# Matching an antibody to an acidic surface on a bacterial phosphatase

A surface that mixes carboxylates with exposed hydrocarbon poses an awkward chemical problem. Covering its nonpolar groups is favorable, but doing so can strip water from the charges beside them. The site considered here, on a bacterial low molecular weight phosphotyrosine protein phosphatase, is such a surface: a loop and the adjoining helix set glutamates and an aspartate among prolines, leucines and isoleucines.

Target sequence: MNILFICSRNQWRSPTAEQIWRNHATWSVSSAGTSRNAKRRVTAEHIRWADIIFVMEQKHKSRLIADFTRLLDYKPIHVLEIPDEYQYMDPELILILKESVPDIVTLTI

Starting antibody Fv: VH: EVQLVQSGAEVKKPGSSVKVSCKASGYTFTEFFMHWVRQAPGQGLEWIGEIYPEIGYTKYNQKFKDRATLTVDKSTSTAYMELSSLRSEDTAVYYCARGLTRIPLSGYAVWGQGTLVTVSS VL: DIQMTQSPSSVSASVGDRVTITCKASQSVSKYRAWYQQKPGKSPKLLIYKANKLASGVPSRFSDSGSGTDFTLTISSLQPEDFATYFCQQMYYTPKTFGGGTKVEIK

In silico complex, binder last:
Amino acid sequence: MNILFICSRNQWRSPTAEQIWRNHATWSVSSAGTSRNAKRRVTAEHIRWADIIFVMEQKHKSRLIADFTRLLDYKPIHVLEIPDEYQYMDPELILILKESVPDIVTLTI
Amino acid sequence: EVQLVQSGAEVKKPGSSVKVSCKASGYTFTEFFMHWVRQAPGQGLEWIGEIYPEIGYTKYNQKFKDRATLTVDKSTSTAYMELSSLRSEDTAVYYCARGLTRIPLSGYAVWGQGTLVTVSS
Amino acid sequence: DIQMTQSPSSVSASVGDRVTITCKASQSVSKYRAWYQQKPGKSPKLLIYKANKLASGVPSRFSDSGSGTDFTLTISSLQPEDFATYFCQQMYYTPKTFGGGTKVEIK
């Protein structure tokens, strides 16, 4: 299961998600950002690789649709609604991600 | 049954400090955030901050950052809120509250009975 | 800070009336909102959380509707035990701010 996590700058929220599940037994995880200033900008290769995409906010989903329309056909995109208030590995952010993501992945399988 | 039992009412002078305790029972204390909320007489509710007892992680309302201190004693399942440099406008009922779920975004399902702190000269 | 503007500040109503209480958040708080009931001398009691979920033991006459910026608590048929003060809260942003409250009084 290839899982892609998206936020704006790929600095705090999406890298935290990647780190949480980096060593998961059955998941391959990656993260990227929608901003031109992102540490790792999202590419078509990321989109093709992903089986499931998690974005932090609706604006990230809208940006992906605008930039990658055809590549997103029949690809699940879930909006987690996690605000831009967390630094990397914030304990509250970790708890939110752990309580939200696994159930959605299970339902997709 | 989940319970939060707070320490008794206090009368304080301006410039002093108060430390309110909140004894938890009926659940695994370290797994849930504890929140602190106050209510001045005849007024609404004001969030002070939260603590995650497992690791002592705290987050504060910026209004209280320099005066409020949240701590826990895991061995007694007790949370504490200390407020320093008290003023008359700090007169309020102080509540501890636990969220419905382990994440701090789900509303506060369990409340302590409240502790009246009166600050007067 | 997210401002939570709650209206009205009070309402006079009779048993059986439909009562609506609104909150407006200065930014979208998504589904991360709650409603509380508070009676004099008592702690707040959770009614609704995560936009539309009823807390345990809360009657179905209580409901939330609306968006992340504009949402409403409805009591479909007011009962004698519902005369209280009601608060909205957002917990999406820090600090977790409350609305100013709405006192529901007997007419």

The structures and binding effects described here are all computed predictions, not measurements. Antibody residues carry the prefix H: for the heavy chain or L: for the light chain, and target residues carry none. Numbering is sequential along each chain.

## 1. H:F33Y and L:T94I

The first mutant combines H:F33Y with L:T94I, and the modelled interaction gets much weaker. In the starting design, H:Phe33 rests against Glu92 and Leu95 on the target helix, while the backbone of L:Thr94 hydrogen-bonds to Glu85 in the loop. The mutant cannot be placed reliably on the target, so its contacts offer no explanation.

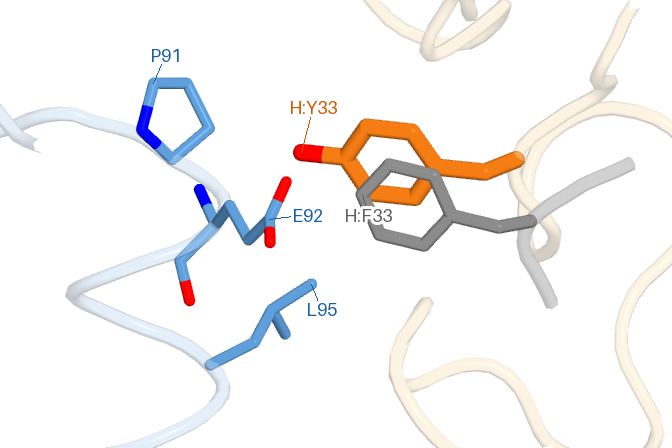
H:F33Y beside Pro91, Glu92 and Leu95, with the old side chain gray, the new one orange and target residues blue. These views use one predicted model apiece and draw its polar contacts as dashes; a bond that most other predictions lack is treated as absent in the text.

## 2. H:I103L and L:T94S

Together, H:I103L and L:T94S are predicted to destabilize the complex. H:Leu103, in CDR-H3, meets Ile96 and Glu99 as the isoleucine does, and L:Ser94 keeps the backbone hydrogen bond to Glu85. These unchanged contacts do not explain the loss, although both swaps remove a β-branch that may help shape their loops.

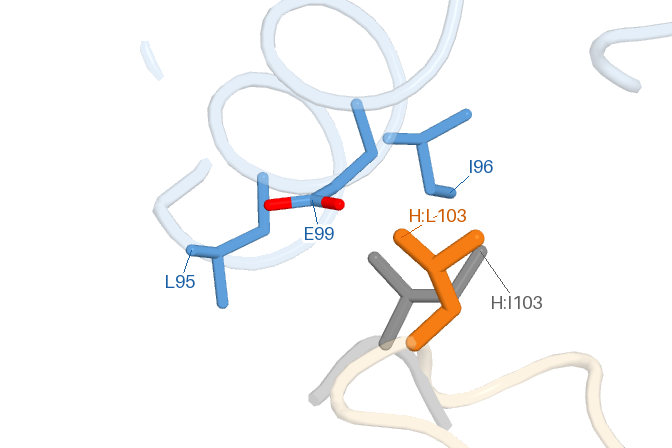
H:I103L with target Leu95, Ile96 and Glu99.

## 3. H:Y52R and H:L105V

The mutant carrying H:Y52R and H:L105V is far inferior by the score. Both original residues cover nonpolar parts of the helix, H:Tyr52 at Leu95 and H:Leu105 at Ile96. Adding a charge to one and shortening the other could spoil that cover, but no dependable model of the complex emerges. The starting design remains the best so far.

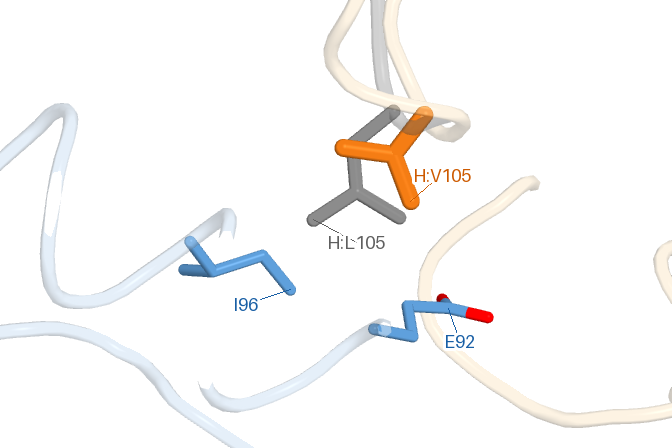
H:L105V near target Glu92 and Ile96.

## 4. H:L105R

With H:L105R alone, the modelled interaction gets stronger. Arginine retains the leucine's contact with Ile96 and adds a hydrogen bond to the backbone of Glu81. That glutamate also gains a salt bridge with L:Lys31 and a contact with L:Tyr32. Arginine probably suits this spot because its hydrocarbon stem can lie on the helix while its polar tip reaches the loop. The swap is carried forward.

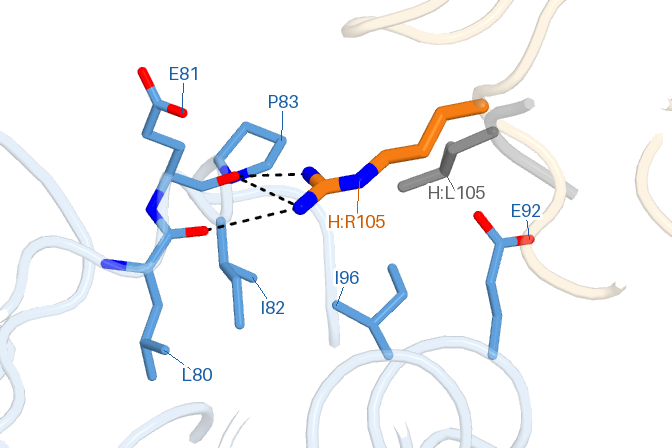
H:L105R among target Glu81, Pro83, Glu92 and Ile96.

## 5. H:I103L and H:R105T

Pairing H:I103L with H:R105T gives a mutant inferior by the score to the best design so far. H:Leu103 preserves the contacts with Leu95, Ile96 and Glu99, but H:Thr105 holds neither Glu81 nor Ile96, and L:Tyr32 leaves Glu81. Threonine seems too short to span helix and loop, though the leucine may share the cost.

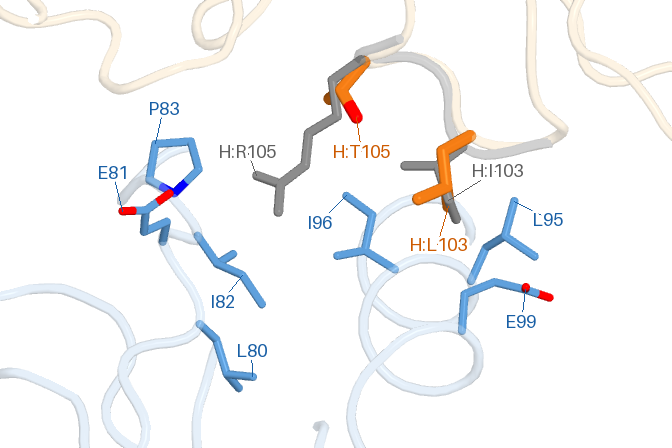
H:I103L and H:R105T with target Glu81, Leu95, Ile96 and Glu99.

## 6. L:Y93N

The single swap L:Y93N is predicted to destabilize the complex. In CDR-L3, the tyrosine lies across Pro83 and Glu85, whereas asparagine reaches only Pro83. A new salt bridge from H:Lys59 to Glu85 does not make up the difference, which suggests that a short polar side chain covers this stretch of loop poorly.

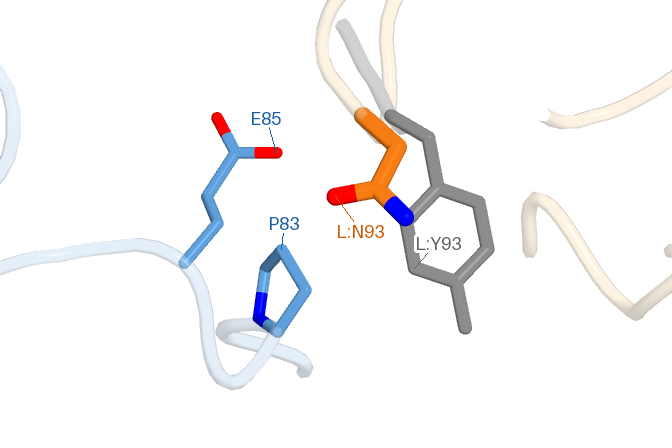
L:Y93N beside target Pro83 and Glu85.

## 7. H:L100V and L:Y93L

H:L100V and L:Y93L leave the modelled interaction essentially unchanged and are not kept. Neither residue at H:100 has a lasting target contact, while L:Leu93 covers Pro83 and Glu85 as tyrosine does. H:Lys59 gains a salt bridge to Glu85 as L:Lys31 loses its own to Glu81. Sufficient nonpolar surface may matter more at L:93 than an aromatic ring.

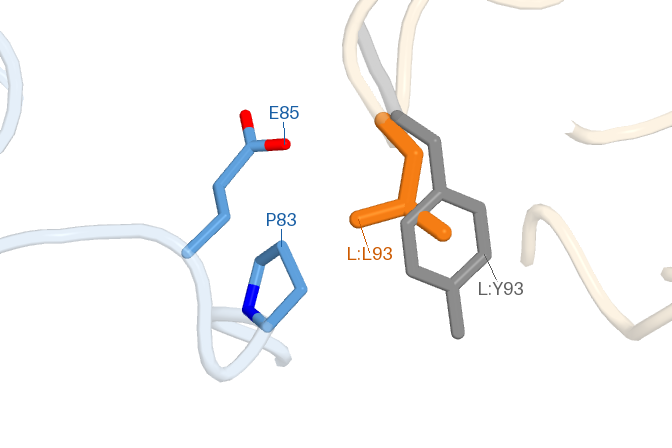
L:Y93L beside target Pro83 and Glu85.

## 8. H:R102H and H:R105K

With H:R102H and H:R105K, the modelled interaction gets much weaker. The salt bridge from H:Arg102 to Glu99 disappears, and histidine only grazes Leu95 and Glu99. H:Lys105 stays on Ile96 but hydrogen-bonds to Tyr86 instead of the Glu81 backbone. L:Lys31 also parts from Glu81, and L:Tyr93 from Glu85. Lysine thus keeps arginine's charge without reproducing its contacts, but either swap could account for the loss.

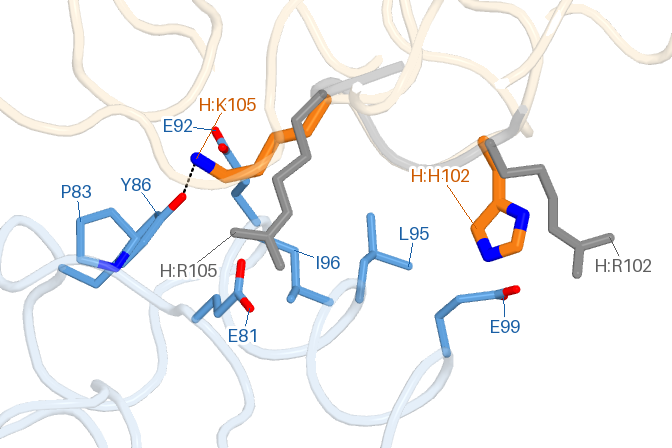
H:R105K and H:R102H with target Glu81, Tyr86, Ile96 and Glu99.

## 9. L:Y92E

L:Y92E is predicted to destabilize the complex severely. The CDR-L3 tyrosine covers Glu81 and Pro83, and glutamate keeps only the proline. Glu81 also loses L:Ser30 and L:Tyr32, while farther off H:Tyr57 leaves Glu92 and H:Lys59 gains a salt bridge to Asp90. Repulsion between the new carboxylate and the acidic loop is a likely cause.

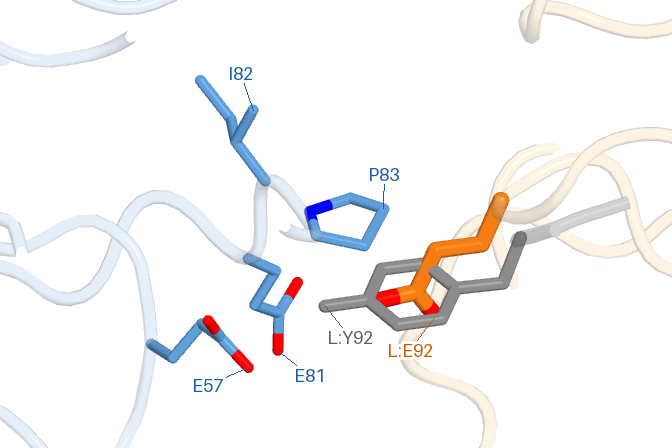
L:Y92E near target Glu57, Glu81, Ile82 and Pro83.

## 10. L:Y92S

At the same position, L:Y92S is inferior by the score. Serine merely brushes Pro83 and Glu85, giving up the ring's packing against Glu81 and Pro83. The penalty is smaller than with glutamate, consistent with one cost for removing the ring and another for adding negative charge.

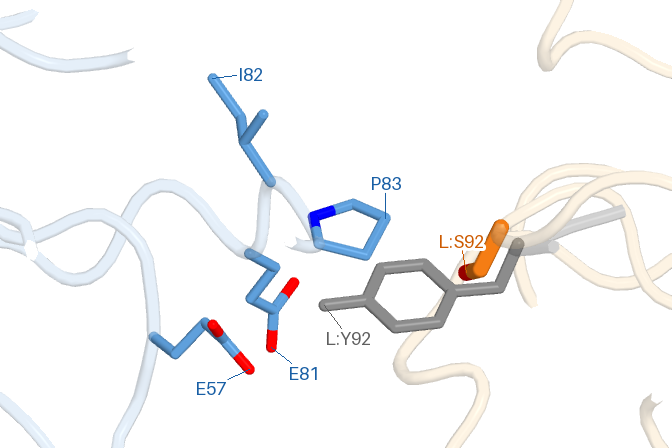
L:Y92S near target Glu57, Glu81, Ile82 and Pro83.

## 11. H:Y57L and L:K31F

When H:Y57L accompanies L:K31F, the modelled interaction gets far weaker. H:Tyr57, in CDR-H2, hydrogen-bonds to Asp90 and lies along Asp90, Pro91 and Glu92, but leucine retains only Pro91. In CDR-L1, L:Phe31 offers no stable contact in place of the salt bridge to Glu81, and L:Tyr32 leaves that residue too. Each swap deprives a carboxylate of a polar partner, so both may contribute.

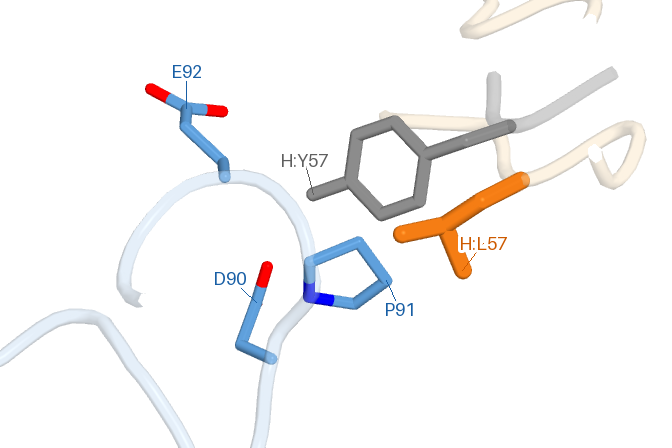
H:Y57L with target Asp90, Pro91 and Glu92.

## 12. H:F33R and H:E50H

The combination of H:F33R and H:E50H is predicted to destabilize the complex greatly. Histidine removes a like charge near Glu92, yet both new residues only skim that glutamate, and the packing of H:Phe33 on Glu92 and Leu95 is gone. Other contacts rearrange, with H:Pro104 gaining Leu95 and H:Ile103 losing Ile96. A better charge match apparently cannot replace close packing here, though the two swaps are not separated.

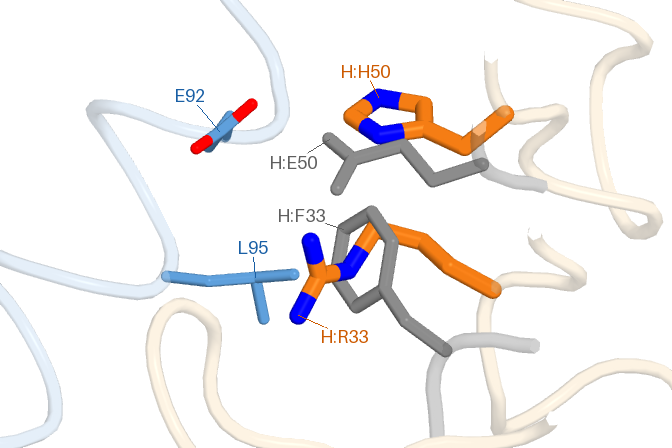
H:F33R and H:E50H beside target Glu92 and Leu95.

## 13. H:G99F and L:S30F

The mutant with H:G99F and L:S30F is superior by the score and becomes the best design so far. L:Phe30 trades serine's hydrogen bond to Glu81 for packing against it, while H:Phe99, like the glycine, makes no persistent target contact.

Elsewhere, H:Phe33 and H:Tyr52 gain Pro91, and H:Lys59 forms a salt bridge with Asp90. In exchange, H:Tyr57 loses Glu92, H:Ile103 loses Ile96 and L:Lys31 loses Glu81. Added bulk in CDR-H3 might reposition neighboring loops, but neither swap can be credited alone.

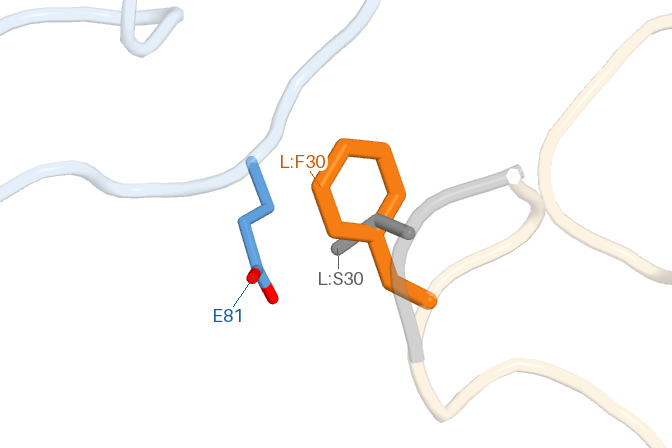
L:S30F beside target Glu81.

## 14. H:R102V and L:Y92N

After H:R102V and L:Y92N, the modelled interaction gets weaker. By this stage H:Arg102 only grazes Leu95, as does valine. The clearer change is at L:92, where asparagine makes glancing contacts with Glu81, Pro83 and Glu85 in place of the ring's packing. L:Tyr32 also loses its hydrogen bond and packing with Glu81. The pattern fits the earlier single swaps of L:Tyr92.

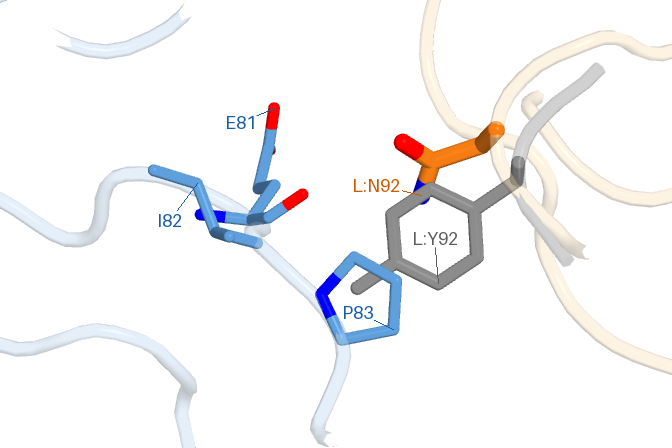
L:Y92N with target Glu81, Ile82 and Pro83.

## 15. H:Y57H and L:Y93R

H:Y57H with L:Y93R is about level by the score and is not carried forward. Histidine keeps Pro91 but loses the hydrogen bond and packing with Asp90. L:Arg93 rests on Pro83 as tyrosine does, perhaps through its long stem. Either the Asp90 bond is dispensable here or the swaps offset each other.

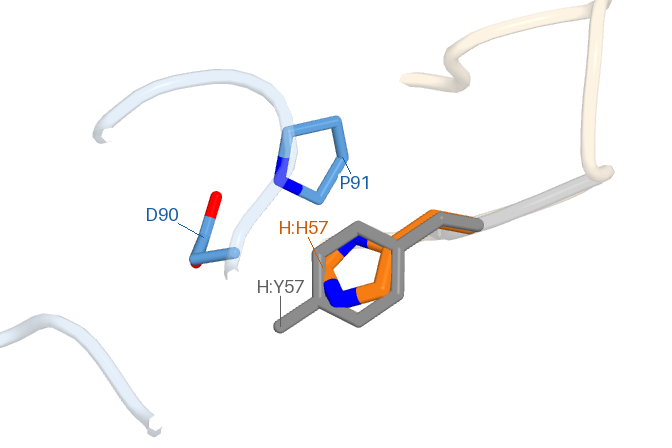
H:Y57H beside target Asp90 and Pro91.

## 16. L:F30A and L:T94S

L:F30A and L:T94S are together predicted to destabilize the complex. Alanine scarcely reaches Glu81, which the phenylalanine covers, and L:Tyr32 loses its hydrogen bond there. L:Ser94 keeps the backbone bond to Glu85 but lacks the additional one that threonine now makes. Both smaller residues appear to loosen the hold on the loop.

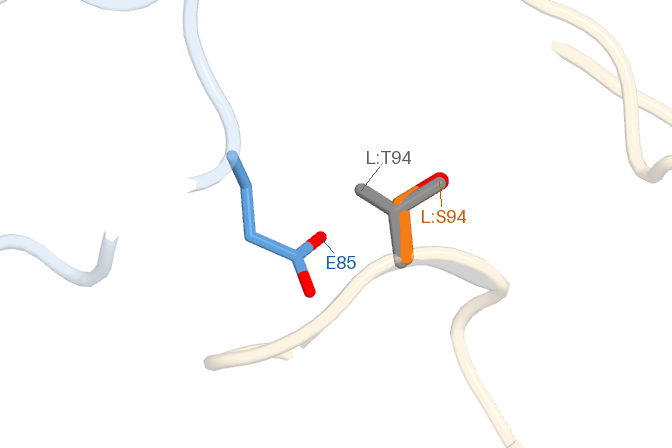
L:T94S beside target Glu85.

## 17. H:I103E and L:K50R

With H:I103E and L:K50R, predicted stability is about the same, and neither swap is kept. Isoleucine's packing on Glu99 dwindles to a marginal contact, and in CDR-L2 arginine loses lysine's faint touch on that residue. The added acid may be tolerated because it can remain in water.

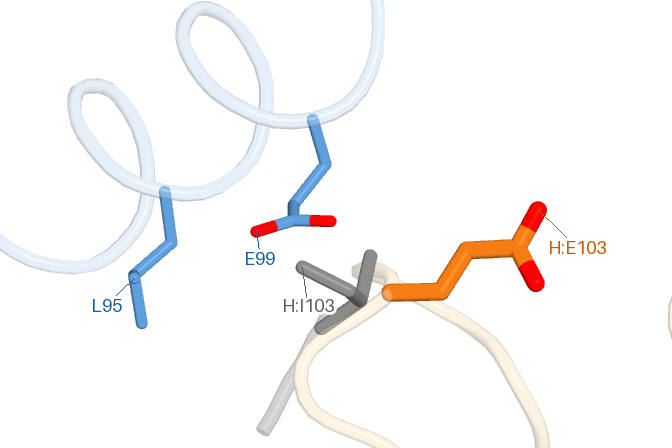
H:I103E near target Leu95 and Glu99.

## 18. H:I103Y and L:K53N

H:I103Y and L:K53N are predicted to stabilize the complex, and both are kept. Where isoleucine meets only Glu99, tyrosine extends over Leu95, Lys98 and Glu99. Neither residue at L:53 engages the target consistently. Broader coverage of the helix is the more plausible explanation, although an indirect effect of L:K53N cannot be excluded.

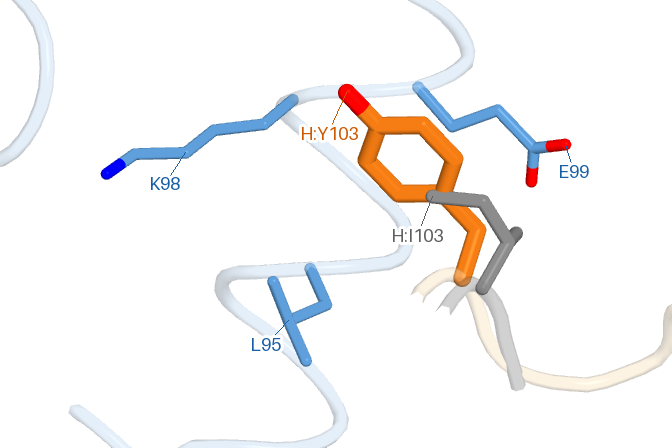
H:I103Y with target Leu95, Lys98 and Glu99.

## The resulting design and the preferences of the site

Mutant 18 is the best design overall and is far superior to the start by the score. It carries H:G99F, H:I103Y, H:L105R, L:S30F and L:K53N.

Final sequence: VH: EVQLVQSGAEVKKPGSSVKVSCKASGYTFTEFFMHWVRQAPGQGLEWIGEIYPEIGYTKYNQKFKDRATLTVDKSTSTAYMELSSLRSEDTAVYYCARFLTRYPRSGYAVWGQGTLVTVSS VL: DIQMTQSPSSVSASVGDRVTITCKASQSVFKYRAWYQQKPGKSPKLLIYKANNLASGVPSRFSDSGSGTDFTLTISSLQPEDFATYFCQQMYYTPKTFGGGTKVEIK

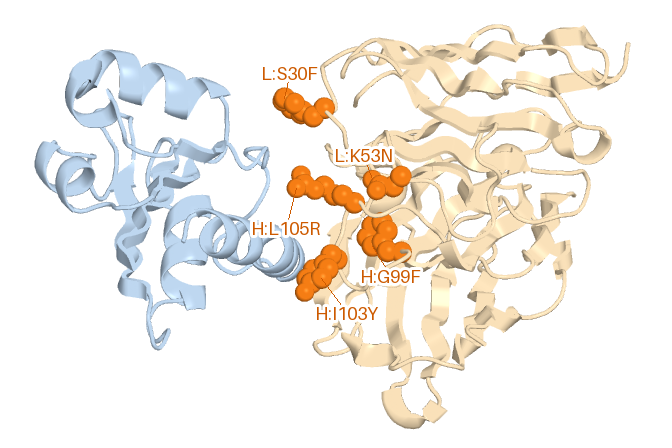
The whole final complex, with the target pale blue, the binder pale orange and side chains that differ from the start as orange spheres.

The predictions favor broad side chains over the target's exposed hydrocarbon, with polar partners for the acids around them. H:Phe33, H:Tyr52, H:Tyr57, H:Tyr103 and H:Pro104 cover the helix, while L:Phe30, L:Tyr32 and L:Tyr92 gather around Glu81. H:Lys59 pairs with Asp90 and Glu92, L:Lys96 with Glu92 and L:Lys50 with Glu99, and L:Thr94 hydrogen-bonds to Glu85.

Single swaps give the firmest guidance. They favor arginine at H:105, linking Ile96 to the Glu81 backbone, and tyrosine at L:92 and L:93. Paired swaps suggest that L:93 also accepts leucine or arginine, and that aromatic rings suit L:30 and H:103.

The predictions disfavor an acid at L:92 and short polar residues at L:92 or L:93. Less certainly, they argue against shortening H:105 or replacing the rings at H:33 and H:52 with arginine. Acidic as this target is, positive charge appears to help where it reaches a partner while preserving the packing beneath it.